Binder design notes: an antibody Fv against the Nitrosomonas copper chaperone

The most distinctive residue of this site is an aspartate on the target, in the last turn of a helix and right beside a glutamate. Together they give the surface a strongly acidic spot, with small greasy patches around it. The target is a copper chaperone from Nitrosomonas, one of a family of small proteins that carry copper ions to their partners. Structures and binding effects on this page all come from computation; nothing here has been measured.

Target sequence: MIQTTLIKIGGMTCMGCVKSIQTILDGTSGINQVEISLDQALATIQHDPAIVDVDQLKAIIEDTGFEIINE

Starting antibody, heavy-chain and light-chain variable domains: VH: EVQLVESGGGLVQPGGSLRLSCAASGYIFGNFRINWVRQAPGKGLEWVGRIYLKSGRKQYSGKFKGRFTISADTSKNTAYLQMNSLRAEDTAVYYCARLPRPMADEEDVWGQGTLVTVSS VL: DIQMTQSPSSLSASVGDRVTITCRSSQSNQNGNGNYNLEWYQQKPGKAPKLLIYKASNLQSGVPSRFSGSGSGTDFTLTISSLQPEDFATYYCFQNGFTSATFGQGTKVEIK

Folding the sequences together gives this model.
């Protein structure tokens, strides 16, 4: 089952940051598609939650050094 | 200079429960995460799971389903490993460790380990 | 789940020998700059492990230059170019991924 999850990301200030997060997520099993907007500070992620759930997606982003904004 | 100190190990009977603590001290910066790693006598290292102290997010080895729970108290910079329904095979030294993150240039920091013995 | 298999399980060697330890993962770890999230640890009896190599080939600060890591795809190697007395220990490879982590079973390096 494929799910679309929106995650707000704090501390993301440049396109280098976007590329870093994009690369890590693109290489993660269970992720079909990732779109990251610097202007909106937002990641839009299509994934199979049976393989990688929302908490794991947030942990991956945190491992890149950025914060998860809980809204 | 982060320091990690485990506590709470000891002798426990089969079927019992035990909670281990991992107290972090020193400067905590960013997404600090604590791993639990165990080593049975004469055996290799086994990753149990980890927790992100700031967010409380957790990840587990598939081998430890349902019996072990990782938690944290962020006000104390302390992670916990709750172990339930303990068996003789859970006898091990339990370490907590900060291990490198993929995008950070970090040194590994290990506690001294705490021995858990499950025996009648 | 990713399985990590080390070879050999143990070896005997003399001071000055070149030692090679291999680690195979059940799935490719290639992402971005190739081999990353693959680490090597050294452990001596009664002590906590110590990181030697991170991101497959990067030498950790304070680790002697006789240690090196290499590899690609699913096959990784730790090399000690000239074994020293303090290098007799057990060595572990470790897949330290974003969603899970796994140690290899270890390789014991013993004095001959």
């Amino acid at each position: 089952m494929i799910q679309t999850t929106l995650i707000k990301i704090g501390g993301m200030t440049c396109m280098g940051c976007v590329k870093s997060i994009q690369t890590i997520l693109d290489g993660t099993s269970g992720i079909n598609q990732v779109e990251i907007s610097l202007d909106q500070a937002l990641a839009t992620i299509q994934h199979d939650p049976a393989i990688v759930d929302v908490d794991q997606l947030k942990a991956i982003i945190e491992d890149t050094g950025f914060e998860i904004i809980n809204e | 200079e982060v320091q990690l100190v485990e506590s709470g190990g000891g002798l426990v009977q089969p079927g019992g429960s035990l909670r281990l603590s991992c107290a972090a001290s020193g400067y905590i910066f960013g997404n600090f995460r604590i791993n639990w790693v165990r080593q049975a006598p004469g055996k290799g290292l086994e990753w149990v799971g980890r927790i992100y102290l700031k967010s409380g997010r957790k990840q587990y080895s598939g081998k430890f389903k349902g019996r072990f729970t990782i938690s944290a108290d962020t006000s104390k910079n302390t992670a916990y490993l709750q172990m339930n329904s303990l068996r003789a095979e859970d006898t091990a030294v339990y370490y907590c460790a900060r291990l490198p993150r993929p995008m950070a240039d970090e040194e590994d920091v290990w506690g001294q380990g705490t021995l858990v013995t499950v025996s009648s | 789940d990713i399985q990590m298999t080390q070879s050999p399980s143990s070896l005997s060697a003399s001071v000055g020998d070149r030692v090679t330890i291999t680690c195979r993962s059940s799935q490719s770890n290639q992402n971005g700059n190739g081999n990353y999230n693959l680490e090597w640890y050294q452990q001596k009896p009664g002590k906590a492990p110590k990181l030697l190599i991170y991101k497959a080939s990067n030498l950790q600060s304070g680790v002697p230059s006789r240690f090196s890591g290499s590899g690609s795809g699913t096959d990784f190697t730790l090399t000690i170019s000239s074994l020293q007395p303090e290098d007799f220990a057990t060595y572990y490879c470790f897949q330290n991924g974003f969603t899970s982590a796994t140690f290899g079973q270890g390789t014991k390096v013993e004095i001959k």

Residues are numbered sequentially along each chain shown. The aspartate is Asp63 and its neighbor is Glu62. In the starting model, heavy-chain Arg33 forms a salt bridge with Asp63, heavy-chain Tyr52 packs against it and hydrogen-bonds to it, and heavy-chain Arg57 pairs with Glu62. Light-chain Phe98 covers the greasier side, at Ile24 and Ile60. Each variant below carries its changes on the current lead, which at first is this starting antibody.

1. Swap in heavy-chain alanine 104 to leucine and light-chain asparagine 58 to threonine, and the binder ends up a stronger one by prediction. It becomes the current lead. Ala104, in CDR-H3, has no steady contact with the target; Leu104 lightly touches Asp63, Thr64 and Gly65. Position 58, in CDR-L2, stays clear of the target either way. Nearby, heavy-chain Arg33 and Met103 now pack on Asp63, and the Arg101 side chain hydrogen-bonds to the backbone of Glu62. The larger greasy side chain may help fill this edge, though the two changes were not separated.

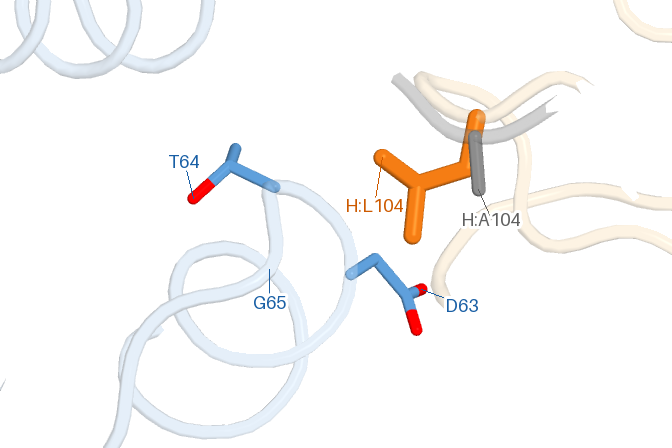
Heavy-chain alanine 104 to leucine near target Asp63, Thr64 and Gly65, with the old side chain in gray, the new one in orange and the target's residues in blue. These views use one predicted model apiece and draw its polar contacts as dashes; only those that persist from model to model count as bonds in the text.

2. In the variant with heavy-chain arginine 57 to leucine and light-chain phenylalanine 98 to tryptophan, recognition of the target is predicted to be far poorer than in the current lead, which stays in place. Arg57, in CDR-H2, packs on Asp55, Lys58, Ala59 and Glu62 and forms salt bridges with Asp55 and Glu62. Phe98, in CDR-L3, packs on Ile24, Ile60 and Asp63. The model finds no trustworthy placement for the variant, so its new contacts can't be read. Leucine has no charge to offer the two acids, which probably hurts, but the share due to tryptophan is unknown.

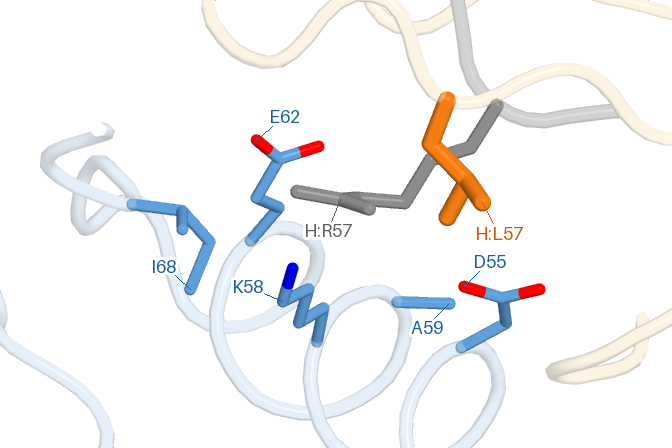
Heavy-chain arginine 57 to leucine, with target Asp55, Lys58, Ala59, Glu62 and Ile68.

3. Following light-chain phenylalanine 98 to tyrosine, the modeled complex shows impaired binding, and the current lead is kept. Tyr98 still packs on Ile24 and Ile60 but no longer on Asp63. Heavy-chain Arg33 and Met103 also stop packing on Asp63, and Arg57 stops packing on Asp55. The loss of contact around Asp63 may account for the result, since the aromatic ring itself is retained.

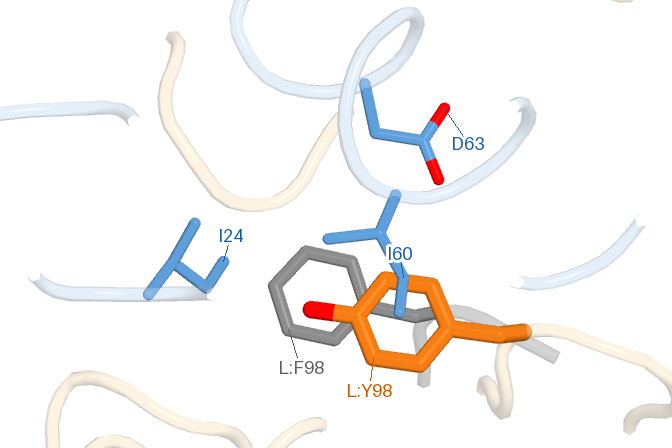
Light-chain phenylalanine 98 to tyrosine beside target Ile24, Ile60 and Asp63.

4. What is modeled in this case is heavy-chain arginine 57 to tyrosine alone, and it appears to impair binding to the target, so the lead is unchanged. Tyr57 packs on Asp55, Gln56 and Ala59, but both salt bridges, to Asp55 and Glu62, are gone. Heavy-chain Lys54 and Ser55 pick up some contacts, while Asn31 loses its hydrogen bond to Glu62. A neutral ring can cover this surface, but it probably can't replace a positive charge facing two acids.

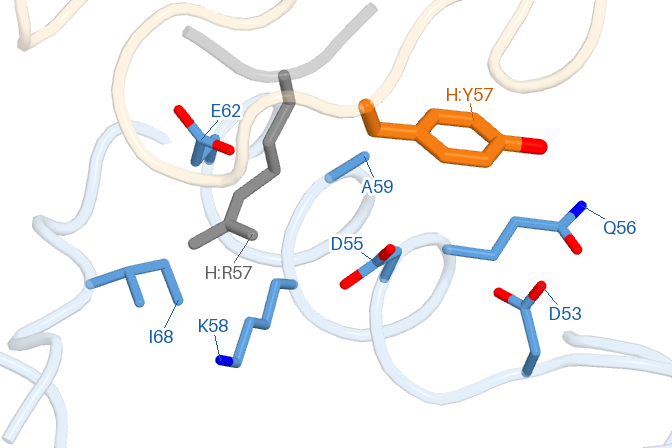
Heavy-chain arginine 57 to tyrosine, with target Asp53, Asp55, Gln56, Lys58, Ala59, Glu62 and Ile68.

5. Relative to the current lead, heavy-chain proline 102 to aspartate is predicted to weaken the association with the target, and it is not carried forward. Pro102, in CDR-H3, packs on Asp63; Asp102 makes only slight contact with Ile24 and Asp63. Arg33 and Met103 lose their packing on Asp63 as well, and Tyr52 loses Ala59. Placing a negative side chain next to a negative target residue likely causes repulsion.

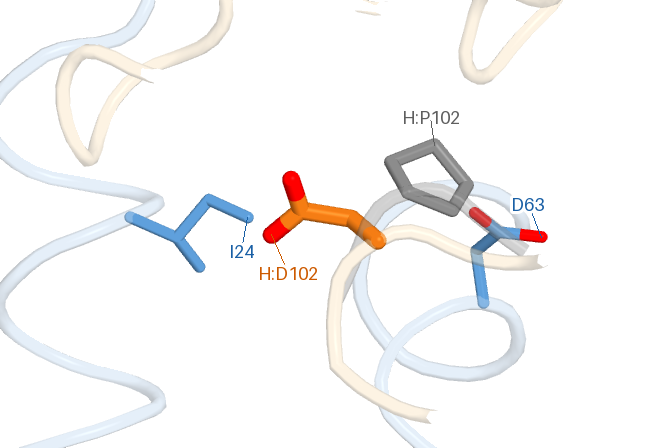
Heavy-chain proline 102 to aspartate, with target Ile24 and Asp63.

6. Swap in heavy-chain glutamine 59 to lysine and the binder ends up weaker, according to the prediction; the lead stays as it was. Gln59, in CDR-H2, only grazes Ala59 of the target, and Lys59 only grazes Gln56. The added charge finds no acidic partner among the modeled contacts. The clearer losses are elsewhere: Arg33 and Met103 no longer pack on Asp63, nor Tyr52 on Ala59. Why a change at the rim goes with these losses is not evident from the contacts.

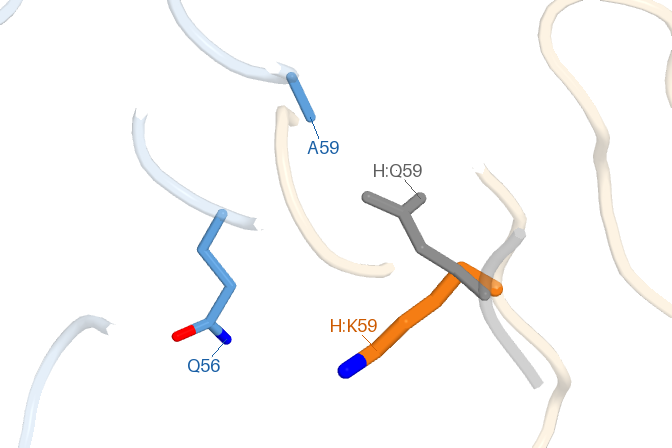
Heavy-chain glutamine 59 to lysine, with target Gln56 and Ala59.

7. In the variant with heavy-chain leucine 104 to phenylalanine and light-chain phenylalanine 98 to tyrosine, recognition of the target is predicted to be poorer than in the current lead, which remains. Phe104 packs more firmly than leucine on Thr64 and Gly65. Tyr98 keeps Ile24 and Ile60 but gives up Asp63, while Tyr52 stops packing on Glu62 and Arg101 loses its hydrogen bond to the Glu62 backbone. Tyrosine 98 was already unfavorable by itself against this lead, so the effect of phenylalanine 104 remains open.

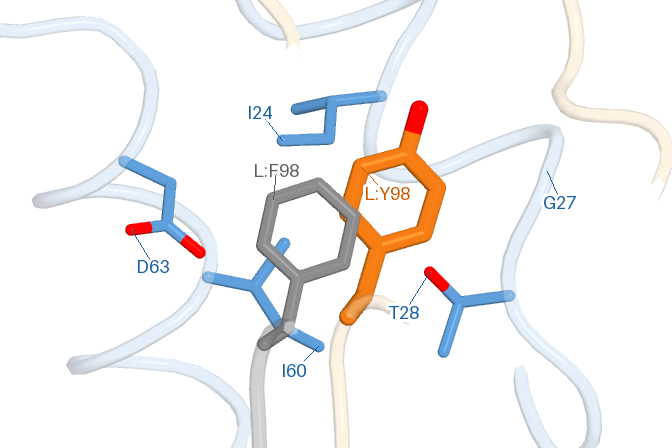
Light-chain phenylalanine 98 to tyrosine, with target Ile24, Gly27, Thr28, Ile60 and Asp63.

8. Following heavy-chain tyrosine 52 to lysine and arginine 57 to valine, the modeled complex shows badly impaired binding, and the lead holds. Tyr52 packs on Ala59, Glu62 and Asp63 and hydrogen-bonds to Asp63; Arg57 supplies the salt bridges to Asp55 and Glu62. No reliable arrangement emerges for the variant. Valine is short and uncharged, so losing the arginine is a likely part of the problem, but this pair can't show whether lysine 52 helps or harms.

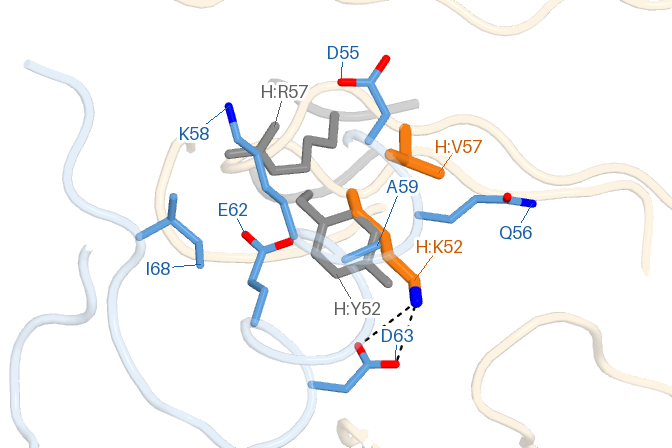
Heavy-chain tyrosine 52 to lysine and arginine 57 to valine, with target Asp55, Gln56, Lys58, Ala59, Glu62, Asp63 and Ile68.

9. What is modeled in this case is heavy-chain tyrosine 52 to arginine, and it appears to enhance binding to the target, making this variant the current lead. Arg52 still packs on Ala59 and exchanges the tyrosine's hydrogen bond to Asp63 for a salt bridge. It gives up packing on Glu62 and Asp63, and Met103 and Arg101 each lose a contact. The likely gain is a positive charge set against the acidic spot.

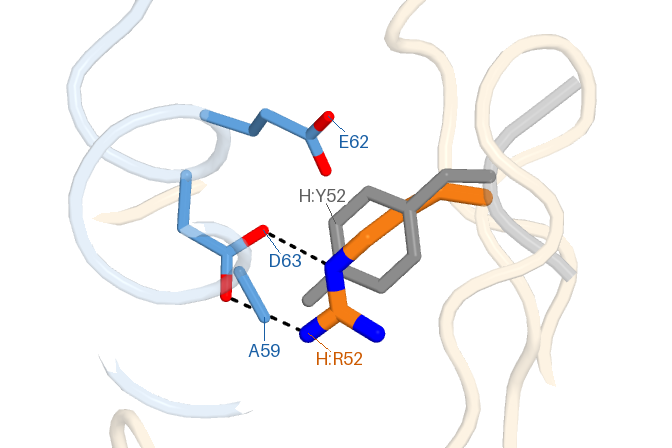
Heavy-chain tyrosine 52 to arginine, with target Ala59, Glu62 and Asp63.

10. Relative to the current lead, heavy-chain arginine 33 to asparagine with light-chain asparagine 31 to glutamine is predicted to weaken the association with the target, so neither change is kept. Arg33, in CDR-H1, packs on Asp63 and forms a salt bridge with it; Asn33 manages only a hydrogen bond. Light-chain position 31, in CDR-L1, makes slight contact with Ile24 in both forms and loses a touch on Thr23. The missing charge at position 33 is the likelier cause, though the pair was not split.

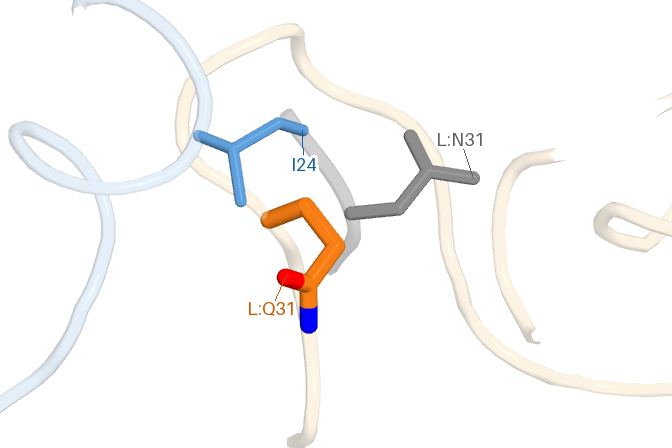
Light-chain asparagine 31 to glutamine near target Ile24, with the old binder laid onto the new pose.

11. Swap in heavy-chain arginine 52 to glycine and light-chain threonine 99 to lysine, and the binder ends up much weaker by prediction; the lead is unchanged. Gly52 has no side chain to reach Ala59 or Asp63, so that packing and salt bridge vanish. Lys99, in CDR-L3, trades packing on Ile60 for packing on Gln56 and a hydrogen bond to the backbone of Ile51. Ser55 loses Glu62, and Arg57 loses its salt bridge with Glu71. The lost arginine probably matters, but lysine 99 can't be cleared.

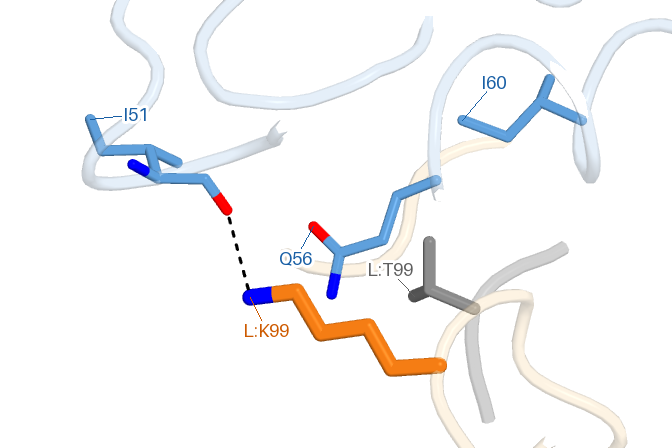
Light-chain threonine 99 to lysine, with target Ile51, Gln56 and Ile60.

12. In the variant with heavy-chain arginine 33 to aspartate and arginine 101 to aspartate, recognition of the target is predicted to be far poorer than in the current lead, which stays. Arg33 holds Asp63 through packing and a salt bridge, while Arg101, in CDR-H3, lightly touches Glu62 and Asp63. The variant yields no dependable pose to compare. Two positive side chains become negative beside an acidic pair, so repulsion is a reasonable explanation, without showing which change costs more.

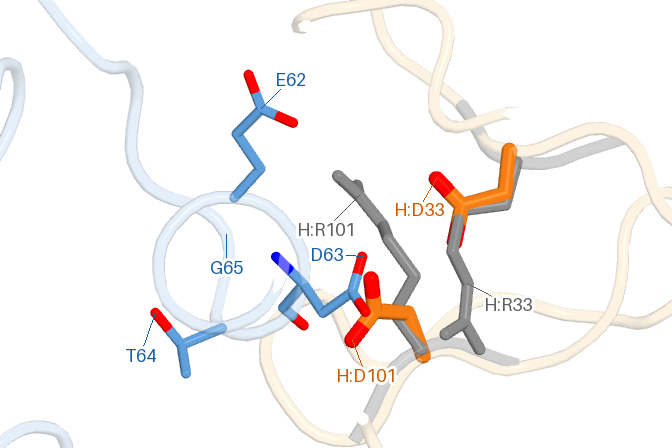
Heavy-chain arginine 33 to aspartate and arginine 101 to aspartate, laid onto the earlier design's pose, with target Glu62, Asp63, Thr64 and Gly65.

13. Following light-chain phenylalanine 98 to tyrosine, now tested with arginine at heavy-chain 52, the modeled complex shows essentially unchanged binding, and the lead is not replaced. Both side chains pack on Ile24 and Ile60. In this lead Phe98 no longer packs on Asp63, so the tyrosine has no such contact to lose, which may be why the change costs less here than before.

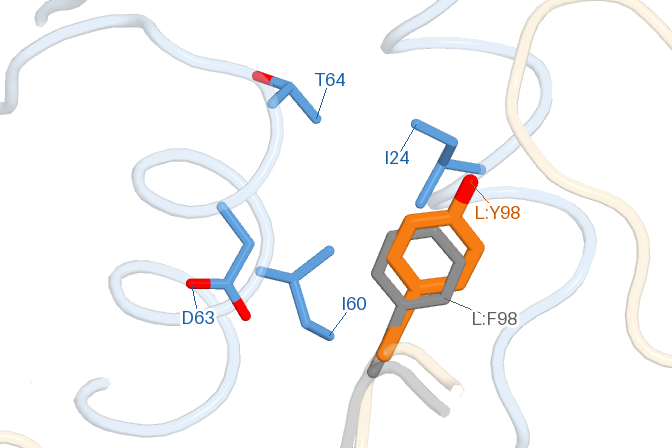
Light-chain phenylalanine 98 to tyrosine, with target Ile24, Ile60, Asp63 and Thr64.

14. What is modeled in this case is light-chain glutamine 60 to tyrosine, and it appears to enhance binding to the target; the variant becomes the current lead. Yet position 60, in CDR-L2, has no steady contact with the target before or after. Elsewhere, heavy-chain Arg101 gains a salt bridge with Asp63 and Met103 stops packing on Thr64. Any benefit would have to be indirect, and the contacts don't show how it arises.

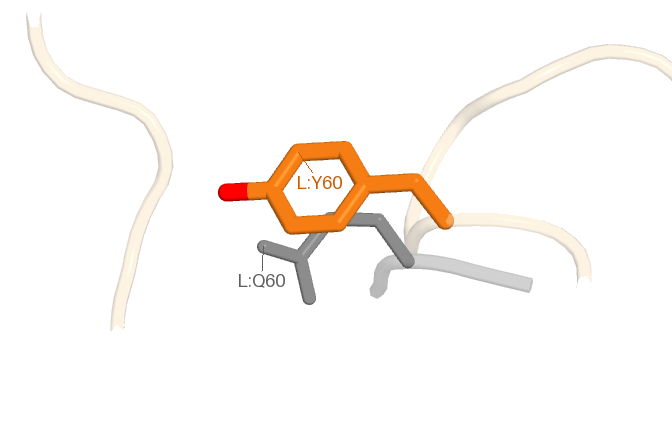
Light-chain glutamine 60 to tyrosine, with no target residue close enough to be drawn.

15. Relative to the current lead, heavy-chain arginine 52 to asparagine with leucine 104 to isoleucine is predicted to weaken the association with the target severely, and the lead stands. Asn52 hydrogen-bonds to Glu62 but loses the salt bridge with Asp63 and the packing on Ala59. Ile104 packs on both Thr64 and Gly65, where leucine packs on Gly65 alone. Contact at 104 is therefore not reduced, and the lost charge at 52 is the more likely culprit, though not a proven one.

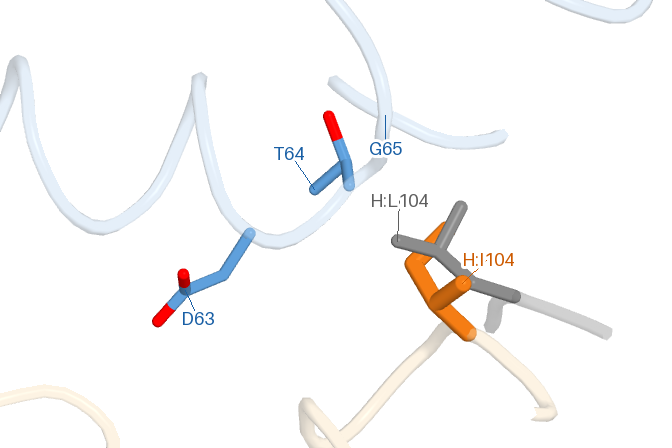
Heavy-chain leucine 104 to isoleucine, with target Asp63, Thr64 and Gly65.

16. Swap in light-chain asparagine 31 to tyrosine and phenylalanine 98 to arginine, and the binder ends up a stronger one by prediction, so it takes over as the current lead. Arg98 still packs on Ile24 and Ile60, adds Thr28, and its side chain hydrogen-bonds to Thr28 and to the backbone of Ile24 and Asp26. Tyr31 lightly touches Thr23 and Asp26, where asparagine had no steady contact. Heavy-chain Met103 gains packing on Ser20, Thr23 and Thr64. Arginine's ability to combine packing with polar contacts may help, but the two changes came together.

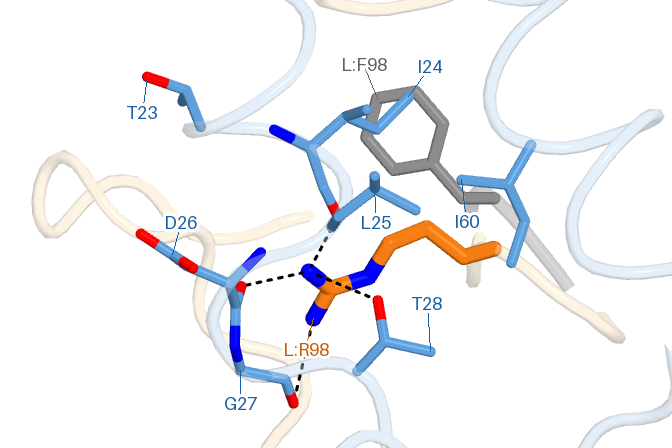
Light-chain phenylalanine 98 to arginine, with target Thr23, Ile24, Leu25, Asp26, Gly27, Thr28 and Ile60.

17. In the variant with light-chain arginine 98 to lysine, recognition of the target is predicted to be about equal to that of the current lead, which is retained. Lys98 keeps the packing on Ile24 and Ile60 and the hydrogen bonds to Thr28 and the Ile24 backbone. It loses the bond to the Asp26 backbone and the packing on Thr28. Another long, positive side chain seems able to do most of the same work.

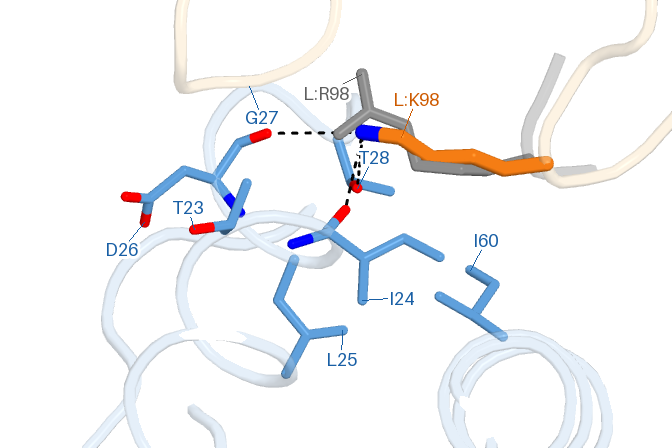
Light-chain arginine 98 to lysine, with target Thr23, Ile24, Leu25, Asp26, Gly27, Thr28 and Ile60.

18. Following light-chain tyrosine 31 to phenylalanine, the modeled complex shows nearly unchanged binding, and the lead is kept. Phe31 grazes Thr23 and Ile24 where tyrosine grazes Thr23 and Asp26. Some neighboring light-chain contacts with Thr23 and Asp26 disappear, while Arg98 gains packing on Gly27. The hydroxyl group appears to matter little at this lightly used position.

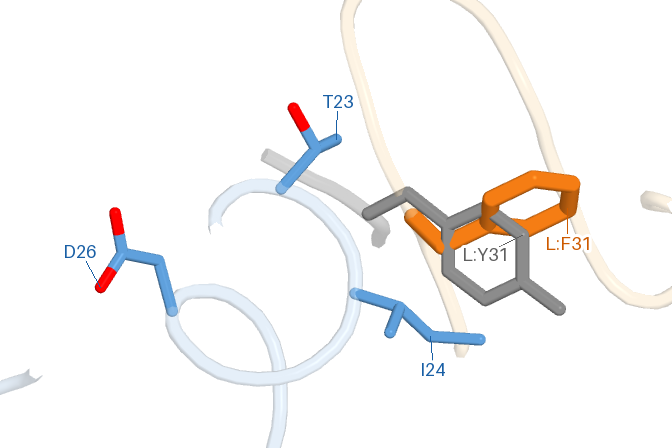
Light-chain tyrosine 31 to phenylalanine, with target Thr23, Ile24 and Asp26.

The best design overall is the variant from paragraph 16, predicted to bind far better than the starting antibody. It carries arginine 52 and leucine 104 in the heavy chain, and tyrosine 31, threonine 58, tyrosine 60 and arginine 98 in the light chain.

Final antibody, heavy-chain and light-chain variable domains: VH: EVQLVESGGGLVQPGGSLRLSCAASGYIFGNFRINWVRQAPGKGLEWVGRIRLKSGRKQYSGKFKGRFTISADTSKNTAYLQMNSLRAEDTAVYYCARLPRPMLDEEDVWGQGTLVTVSS VL: DIQMTQSPSSLSASVGDRVTITCRSSQSNQYGNGNYNLEWYQQKPGKAPKLLIYKASTLYSGVPSRFSGSGSGTDFTLTISSLQPEDFATYYCFQNGRTSATFGQGTKVEIK

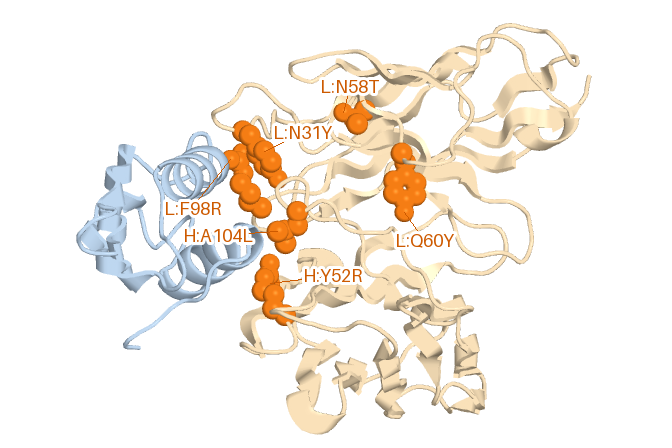
The whole final complex, with the target in pale blue, the binder in pale orange and the side chains that differ from the start as orange spheres.

What this target wants from a binder, as far as the predictions go, is positive charge around Glu62 and Asp63. Heavy-chain positions 33, 52 and 57 carry that part of the interface, and arginine is the favored side chain at each. The single changes are the clearest evidence: arginine beats tyrosine at both 52 and 57. The other replacements at these positions also did poorly, but always alongside a second change. Heavy-chain 101 is best kept as arginine too, and acidic side chains are best avoided near Asp63, as aspartate at 102 suggests.

On the greasier side, light-chain 98 favors a side chain that packs on Ile24 and Ile60. A long, positive one that also reaches Thr28 and nearby backbone looks best, with arginine and lysine about equal, though arginine's advantage over phenylalanine was seen only together with tyrosine 31. At that position tyrosine and phenylalanine look interchangeable. Leucine at heavy-chain 104 is a reasonable choice beside Thr64 and Gly65, but no change there was tested alone. Lysine at heavy-chain 59 is better avoided, and tyrosine at light-chain 60 is worth keeping even though its benefit remains unexplained.